A patch of hydrophobic side chains bordered by charges sets a binder a double problem: it must cover the greasy surface while satisfying the polar groups around it. Such a site lay on the target here, a type II toxin-antitoxin system RelE/ParE family toxin from Roseivirga pacifica, and the binder was a 119-residue nanobody. All structures and binding effects described here were computed, and none was measured.

Target sequence: MKVIWTDKAKSHVRDIYNFYSKKVSVSLAKRISLRITQKPKILTKQPQIGQKETLLREINPELRYLVEGNYKIIYLLTNTEIVIVSVFDTRQEPNKIKNF

Starting nanobody: EVQLLESGGGLVQPGGSLRLSCAASGRTFTPLRDAWFRQAPGKERELVSEIYVGLPADYADSVKGRFTISRDNSKNTLYLQMNSLKPEDTAVYYCNALYRYGGRTYNYWGQGTLVTVSS

The two are predicted to dock like this:
């Protein structure tokens, strides 16, 4: 079963890279980005391994997620493919990290 | 196979409101992304607002706080509520939807609806 990245999900990874590249180092930015992009590879063999993502009011289609560090990797599972739709920080507020 | 039909455009005074609708026919499931774009005379088409499945709505900076995108899944209809309209909001507004099926991404556009904001 193929793993497909939407342009939106690719942009989320790019934003994460840029954040850490500016705030910490290129080395850390590369490492975090690589872990995020490699994590979904397990879905090719185990497409249902992710936890269900339950929206309060919107349930169809079924969404699932993987966790990598502080990030959720949200995917849509169809009959034929796995679509990575977004990647976001579970902490939600980058300014809470500002004093490091 | 999916058709998008916009409505609700028209002439309105500055400060007024309009609600655009985009009815989709054909498939009944939620698209991967719904969006509103606009194109003013002499300008490139620009994204106004979008809903990706599983994400909160997003807005262009120029419309934040004034426009609200929403979807009624029972009617398979996308809406754009436009409040506090300004002359610079004058444009043709297009709805846009992305669907994935058969291993492909299909990109559907409506024909557009004209919004004119003028005294």
């Amino acid at each position: 079963m193929k793993v497909i990245w939407t342009d939106k999900a690719k942009s989320h990874v790019r934003d994460i890279y840029n954040f850490y590249s500016k705030k910490v180092s290129v080395s850390l930015a590369k490492r975090i980005s690589l872990r995020i992009t490699q994590k979904p590879k397990i879905l090719t063999k185990q497409p249902q391994i992710g936890q269900k993502e339950t929206l309060l009011r919107e349930i169809n289609p079924e969404l699932r997620y993987l966790v990598e560090g502080n990030y959720k990797i949200i995917y849509l599972l169809t009959n034929t493919e796995i679509v990575i739709v977004s990647v976001f920080d579970t902490r939600q507020e980058p300014n809470k990290i500002k004093n490091f | 196979e999916v058709q998008l039909l916009e409505s609700g455009g028209g002439l309105v005074q500055p400060g007024g409101s309009l609600r655009l609708s985009c009815a989709a026919s054909g498939r009944t499931f939620t698209p991967l992304r719904d969006a509103w774009f606009r194109q003013a005379p002499g300008k490139e088409r620009e994204l106004v607002s979008e809903i990706y499945v599983g994400l909160p709505a997003d807005y262009a900076d120029s419309v934040k706080g004034r426009f609200t995108i929403s979807r009624d899944n029972s009617k398979n209809t996308l809406y754009l509520q436009m409040n506090s309209l300004k002359p610079e909001d004058t444009a043709v507004y297009y709805c846009n939807a992305l669907y994935r099926y058969g291993g492909r991404t299909y990109n559907y556009w409506g024909q557009g609806t004209l919004v004119t904001v003028s005294s």

Numbering runs sequentially along each chain, without an antibody scheme. At the start, the binder's L32 in CDR1 lay against target T6. In CDR2, Y52 met target K8, V53 covered target P61, L63 and V85, and L55 rested on target K8, H12 and S86. R100 in CDR3 touched target I4 and formed a salt bridge with target E81. Each trial made swaps in the best design so far, the reference, and these were carried forward only if predicted binding improved.

## Trial 1: Positions 31 and 51

In simulations of the complex, the P31→V/I51→L variant was predicted to bind more favorably than the starting design, and it became the reference. Neither original residue had held a steady contact. V31 in CDR1 now grazed target L76, while L51 in CDR2 still had no partner. The binder's Y52 gained a hydrogen bond to target T6, suggesting that the loops had settled differently, though neither swap could be credited alone.

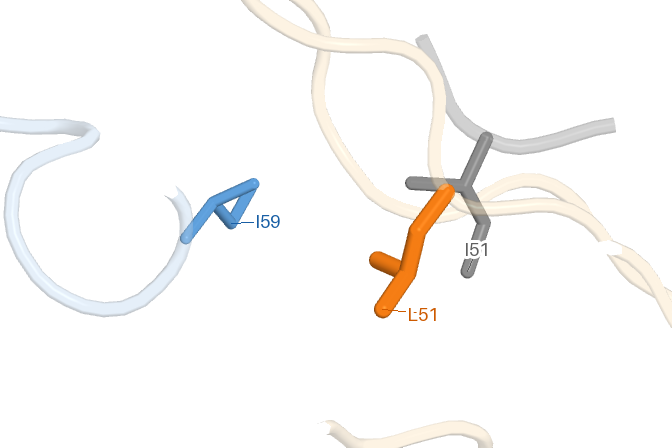
I51→L near target I59, with the old side chain gray, the new one orange and target residues blue. In every panel, a dashed line is a polar contact in that particular model; some don't hold up in repeat predictions, and the text doesn't count them.

## Trial 2: Positions 52 and 100

As for Y52→R/R100→G, the binder was predicted to hold the target far more loosely, with no reliable pose. The swaps removed the tyrosine that bonded to target T6 and the arginine paired with target E81. They also put a positive charge near target K8, a plausible further cost.

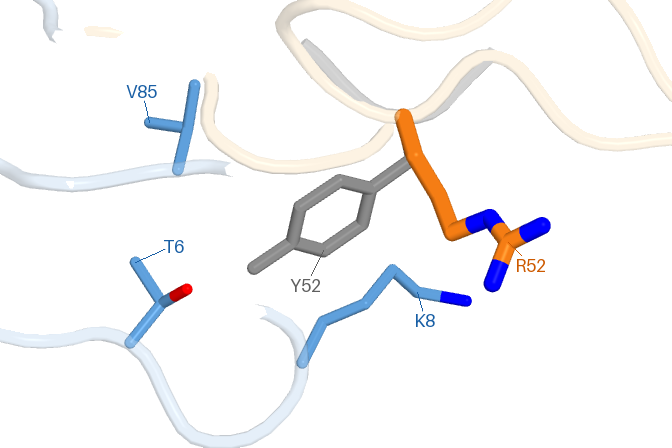
Y52→R overlaid on the reference pose, with target T6, K8 and V85.

## Trial 3: Positions 52 and 103

What Y52→D/G103→M produced was much weaker predicted binding and no dependable placement. Aspartate might have complemented target K8, but it lacked tyrosine's ring and reach. Methionine added bulk in CDR3, where glycine had only brushed target E81. Either could have been responsible.

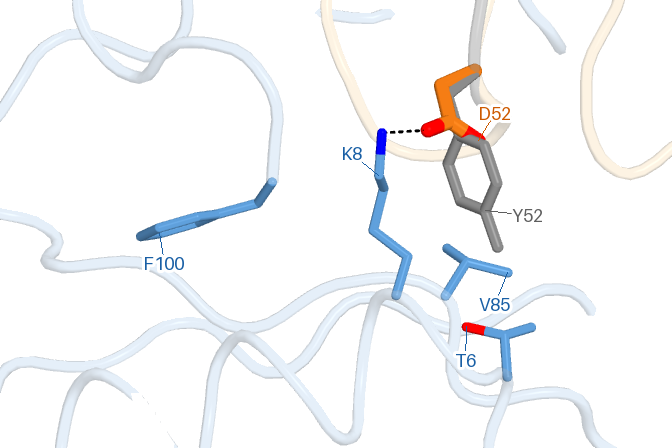
Y52→D with target T6, K8, V85 and F100.

## Trial 4: Positions 55 and 100

L55→F/R100→H rendered the binder far less potent in the model, and its position became uncertain. A rigid ring replaced the leucine lying on target K8, H12 and S86. Histidine, shorter than arginine and mostly neutral, was unlikely to preserve the salt bridge to target E81.

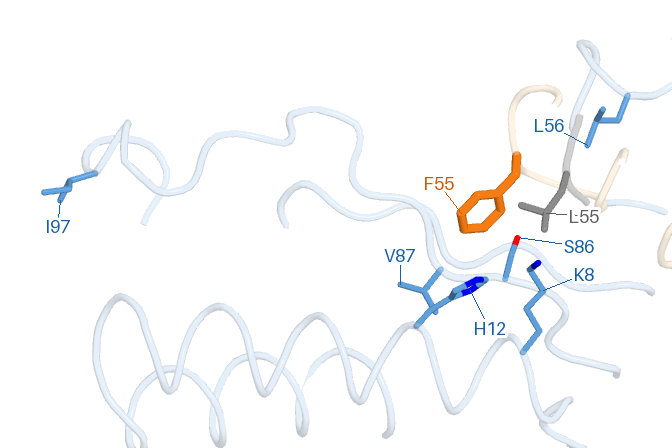
L55→F with target K8, H12 and S86.

## Trial 5: Positions 54 and 55

The G54→S/L55→D variant was computed to bind far more favorably and became the reference. Glycine had only skimmed the surface, whereas S54 hydrogen-bonded to target S86. D55 exchanged leucine's packing for a salt bridge with target K8. The binder's Y52 gained a hydrogen bond to the backbone of target V85, and its V53 reached target L76.

Better polar pairing apparently outweighed the loss of contacts between binder T30 and target L76, and between binder E50 and target K8. Each swap's share remained unknown.

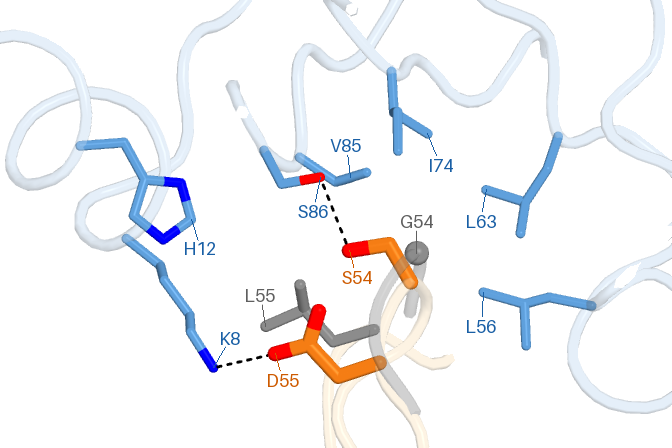
G54→S/L55→D with target K8, H12, V85 and S86.

## Trial 6: Positions 52 and 54

With Y52→R/S54→N, the predicted grip was far looser and no credible pose emerged. Both swaps replaced hydroxyl-bearing residues: Y52 had bonded to target T6 and the V85 backbone, and S54 to target S86. Arginine and asparagine can also donate hydrogen bonds, but probably not with the same geometry.

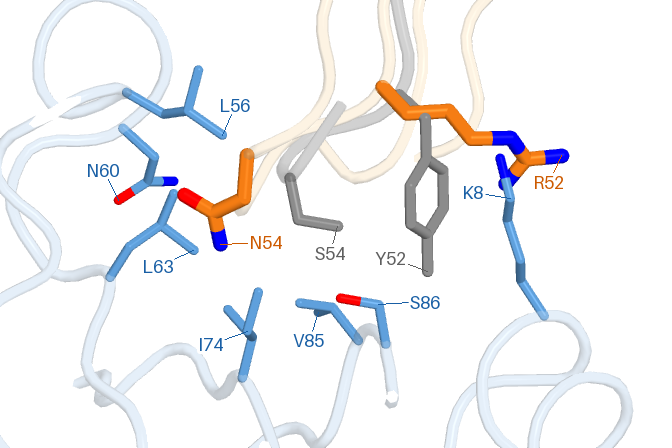
Y52→R/S54→N overlaid on the reference pose, with target K8, V85 and S86.

## Trial 7: Positions 31 and 55

V31→L/D55→L produced much weaker computed binding. L31 grazed target L76 just as valine had. L55 lay against target K8 and H12 without a salt bridge, and the binder's Y52 lost its hydrogen bonds and its packing on target V85. This pointed to the aspartate as a support for the surrounding loop, although its swap was not isolated.

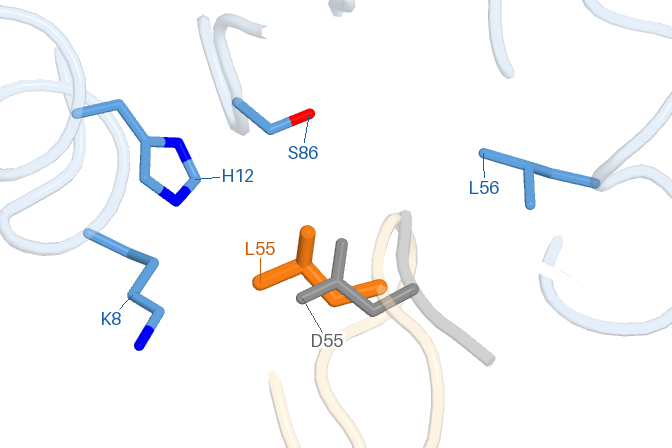
D55→L with target K8, H12 and S86.

## Trial 8: Positions 32 and 56

L32→M/P56→V was expected to leave the binder far less potent, and the complex could not be modelled with confidence. L32 had rested on target T6, and P56 on target F100. Both replacements stayed hydrophobic but allowed more movement, so shape or rigidity may have mattered.

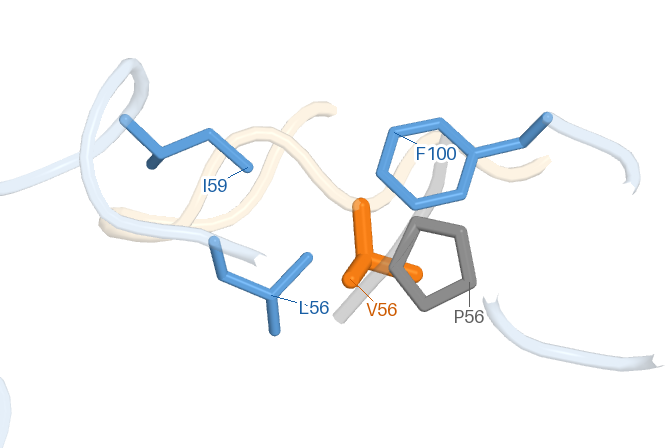
P56→V overlaid on the reference pose, with target L56, I59 and F100.

## Trial 9: Positions 53 and 103

In simulations, the V53→T/G103→A variant was predicted to bind far less favorably and found no settled pose. V53 had packed against target N60, L76 and V85. Threonine has nearly the same shape, but its hydroxyl would have faced largely nonpolar neighbors. Alanine at 103, near target E81, could also have strained CDR3.

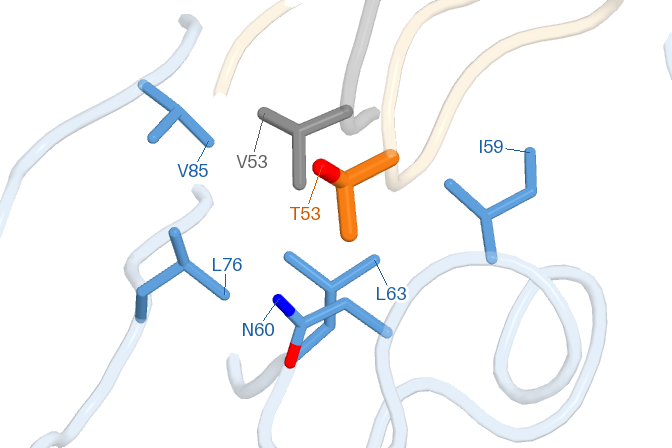
V53→T overlaid on the reference pose, with target N60, L76 and V85.

## Trial 10: Positions 31 and 100

For V31→P/R100→Y, the prediction was far looser binding without a trustworthy pose. Proline restored the starting residue where valine had lightly touched target L76. Tyrosine might have imitated arginine's packing on target V83, but could not supply a charge for target E81.

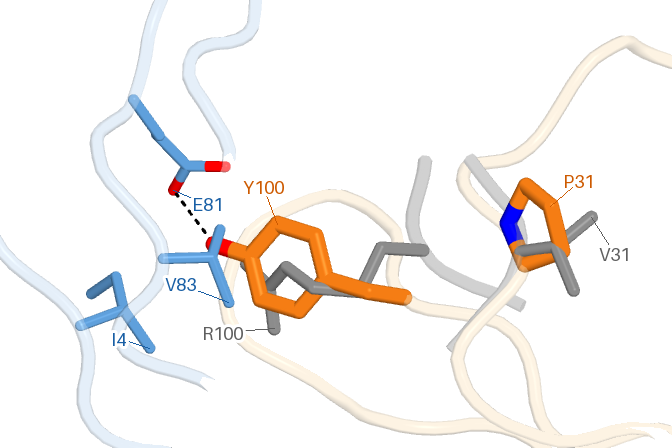
R100→Y/V31→P with target I4, E81 and V83.

## Trial 11: Position 54

What S54→T produced was weaker predicted binding. Threonine packed against target L56, L63, V85 and S86, but serine's hydrogen bond to S86 disappeared. The added methyl group probably kept the hydroxyl from lining up, and the extra packing did not compensate.

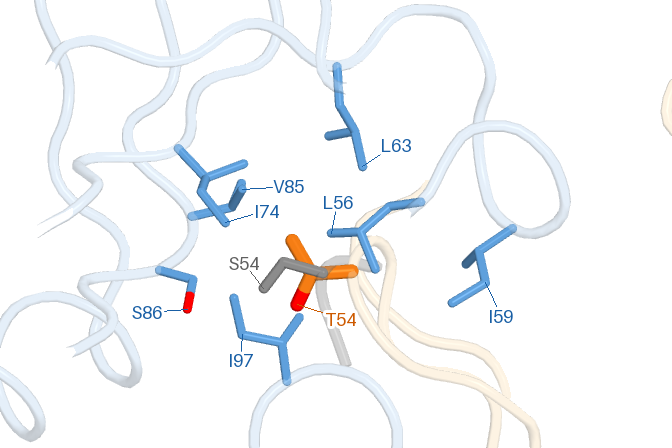
S54→T with target L56, L63, V85 and S86.

## Trial 12: Position 34

D34→E made the binder more potent in the model, and the variant became the reference. Neither acid at this CDR1 position steadily touched the target, but the pose shifted. The binder's T30 regained target L76, its V31 and L51 met target I59, and its P56 left target F100. The benefit seemed indirect, and the contacts did not reveal how a longer side chain caused the shift.

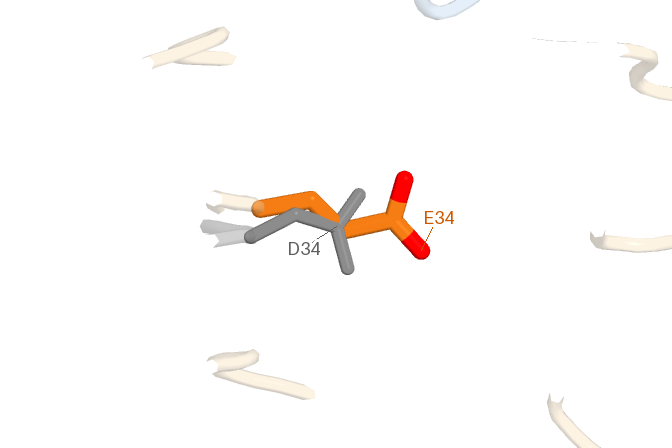
D34→E, with no target residue close enough to be drawn.

## Trial 13: Positions 32 and 33

The L32→M/R33→P variant was computed to bind far less favorably, with no well-defined pose. Methionine again replaced the leucine against target T6. R33 had no steady target contact, but proline removed a backbone NH and may have distorted CDR1.

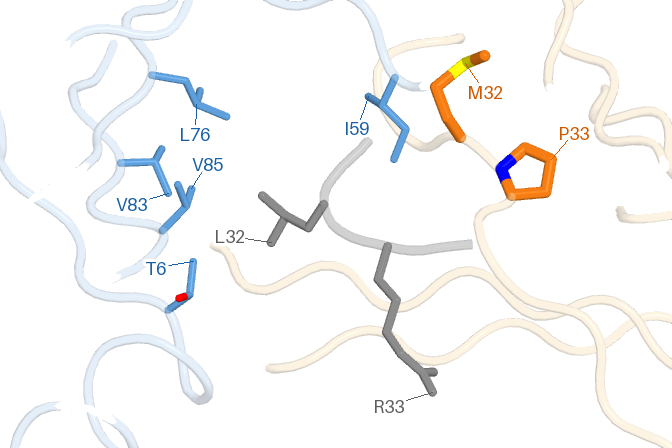
L32→M/R33→P overlaid on the reference pose, with target T6, I59 and L76.

## Trial 14: Positions 32 and 54

As for L32→P/S54→G, modelled binding was far looser and the placement unreliable. In the reference, S54 packed on target I74, hydrogen-bonded to target S86, and bonded through its backbone to target R57. Glycine removed the hydroxyl and likely loosened the loop, while proline may have disturbed the contact with target T6.

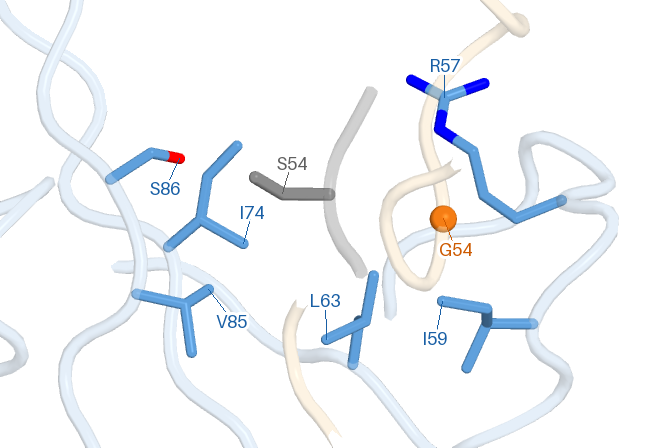
S54→G overlaid on the reference pose, with target R57, I74 and S86.

## Trial 15: Positions 54 and 56

S54→I/P56→W yielded much weaker predicted binding and no convincing pose. Isoleucine brought branched bulk without a hydroxyl for target S86. P56 no longer had a steady target contact, but exchanging it for tryptophan could have reshaped or crowded CDR2.

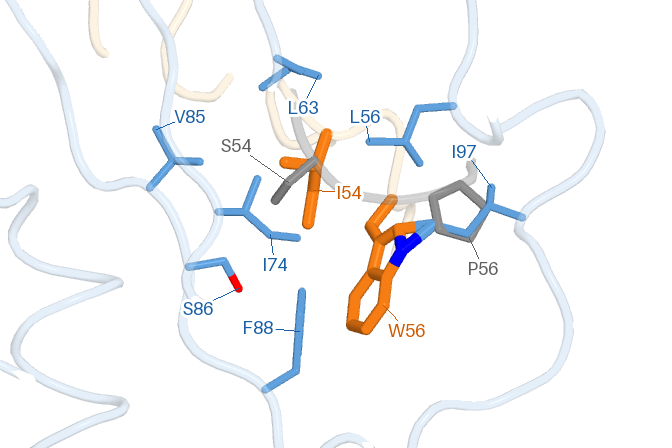
S54→I/P56→W with target L56, I74, S86 and F88.

## Trial 16: Positions 51 and 55

L51→I/D55→L was predicted to render the binder far less potent, leaving its position in doubt. Both swaps restored starting residues. L51 now lay on target E58 and I59, where isoleucine's different branching may have fitted poorly, and leucine at 55 again removed the charge facing target K8.

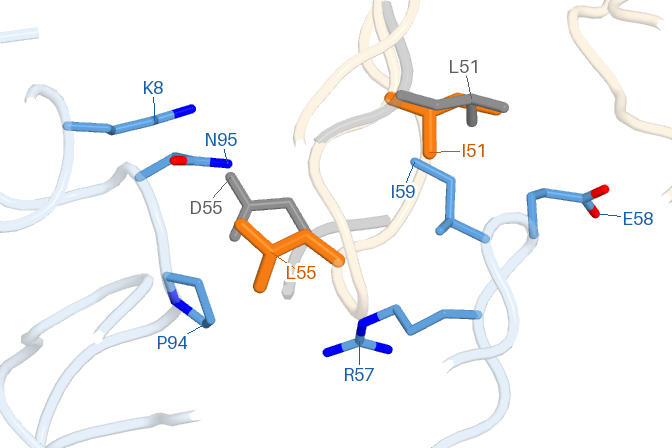
L51→I/D55→L overlaid on the reference pose, with target K8, E58 and I59.

## Trial 17: Position 52

In simulations, the Y52→F variant was predicted to bind less favorably. The ring stayed on target K8, but the hydrogen bonds to target T6 and the V85 backbone vanished, as did packing on V85. The binder also lost the bond from its S54 to target S86 and the packing of its R100 on target V83. Tyrosine's hydroxyl thus appeared to help align the wider interface.

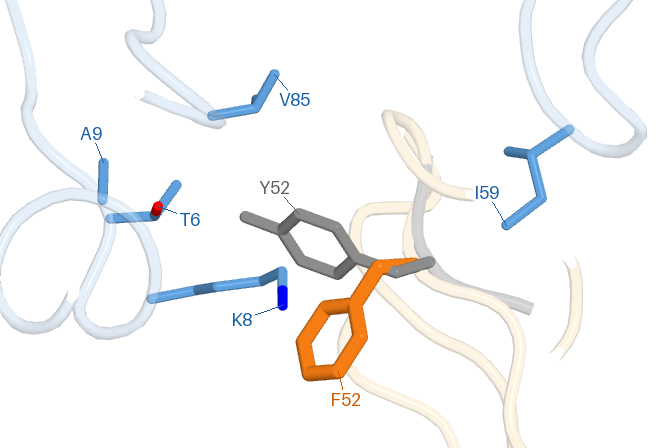
Y52→F with target T6, K8 and V85.

## Trial 18: Positions 30 and 56

With T30→V/P56→G, the binder was expected to hold the target more loosely. V30 packed on target L76 as threonine had, and neither residue at 56 made steady contact, yet the binder's L32 slipped off target T6. Altered loop conformation was a possible cause, but the contacts explained little.

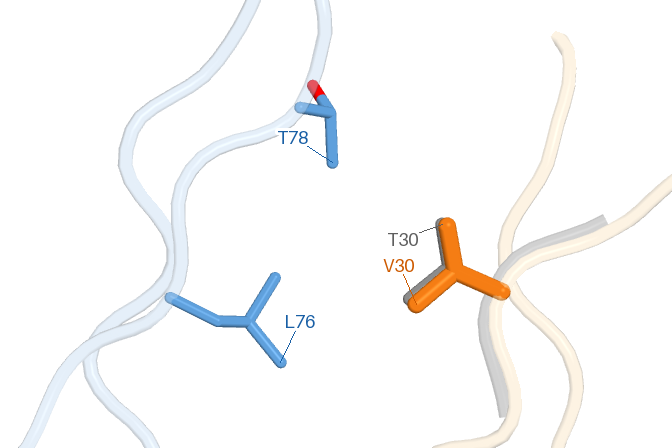
T30→V with target L76 and T78.

## Trial 19: Positions 51 and 54

What L51→F/S54→T produced was much weaker predicted binding in a shifted pose. F51 lost leucine's hold on target E58 and I59, and T54 traded serine's hydrogen bonds for packing on target L56, V85 and S86. The binder's T30, V31 and Y52 also came away from target L76, I59 and V85, respectively. Since threonine alone had cost less in an earlier reference, phenylalanine probably added to the damage.

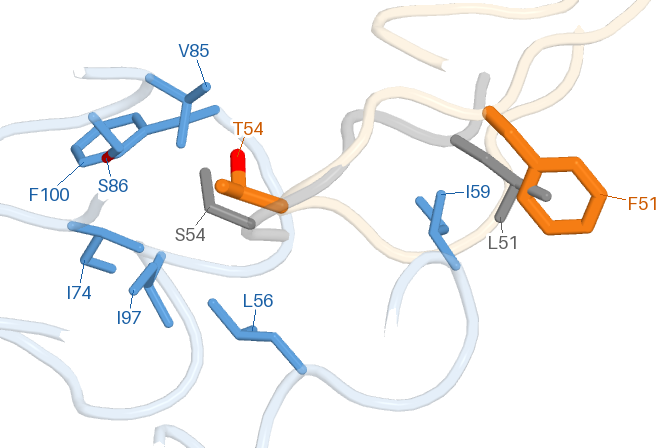
L51→F/S54→T with target L56, I59, V85 and S86.

## What the site favored

The best design was that of trial 12, carrying P31→V/D34→E/I51→L/G54→S/L55→D. Its interface was confidently modelled, and its predicted binding was far better than that of the start.

Final nanobody: EVQLLESGGGLVQPGGSLRLSCAASGRTFTVLREAWFRQAPGKERELVSELYVSDPADYADSVKGRFTISRDNSKNTLYLQMNSLKPEDTAVYYCNALYRYGGRTYNYWGQGTLVTVSS

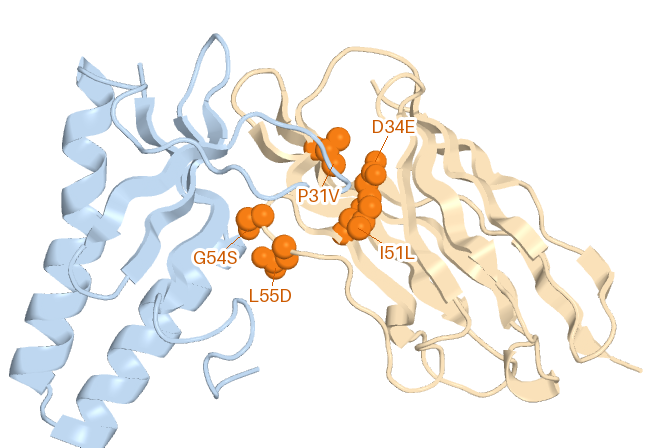
The whole final complex, with the target pale blue, the binder pale orange and side chains that differ from the start as orange spheres.

The predictions favored a CDR2 that combined hydrophobic cover with well-placed polar groups. It offered tyrosine at 52 for target T6, K8 and V85, a small unbranched hydroxyl at 54 for target S86, and an acid at 55 for target K8. Beside these, the aliphatic L51 and V53 covered target I59, with V53 extending to target P61, L76 and V85.

Around that core, the binder's T30, V31 and L32 rested on target L76, I59 and T6, while glutamate at 34 helped without steady contact. In the framework, R71 packed on target I59 and N73 bonded to the backbone of target E58. R100 supplied a long, positive side chain that crossed target I4 and V83 and paired with target E81.

Single swaps argued most directly against removing the hydroxyl at 52 or adding a branch at 54. Paired swaps, whose effects could not be separated, also counselled against a charge at 52, a hydrophobe at 55, a ring at 51, polarity at 53, and replacing L32, P56 or R100. Within CDR2, the predictions favored keeping hydrogen bonds and charge pairs over trading them for more hydrophobic bulk.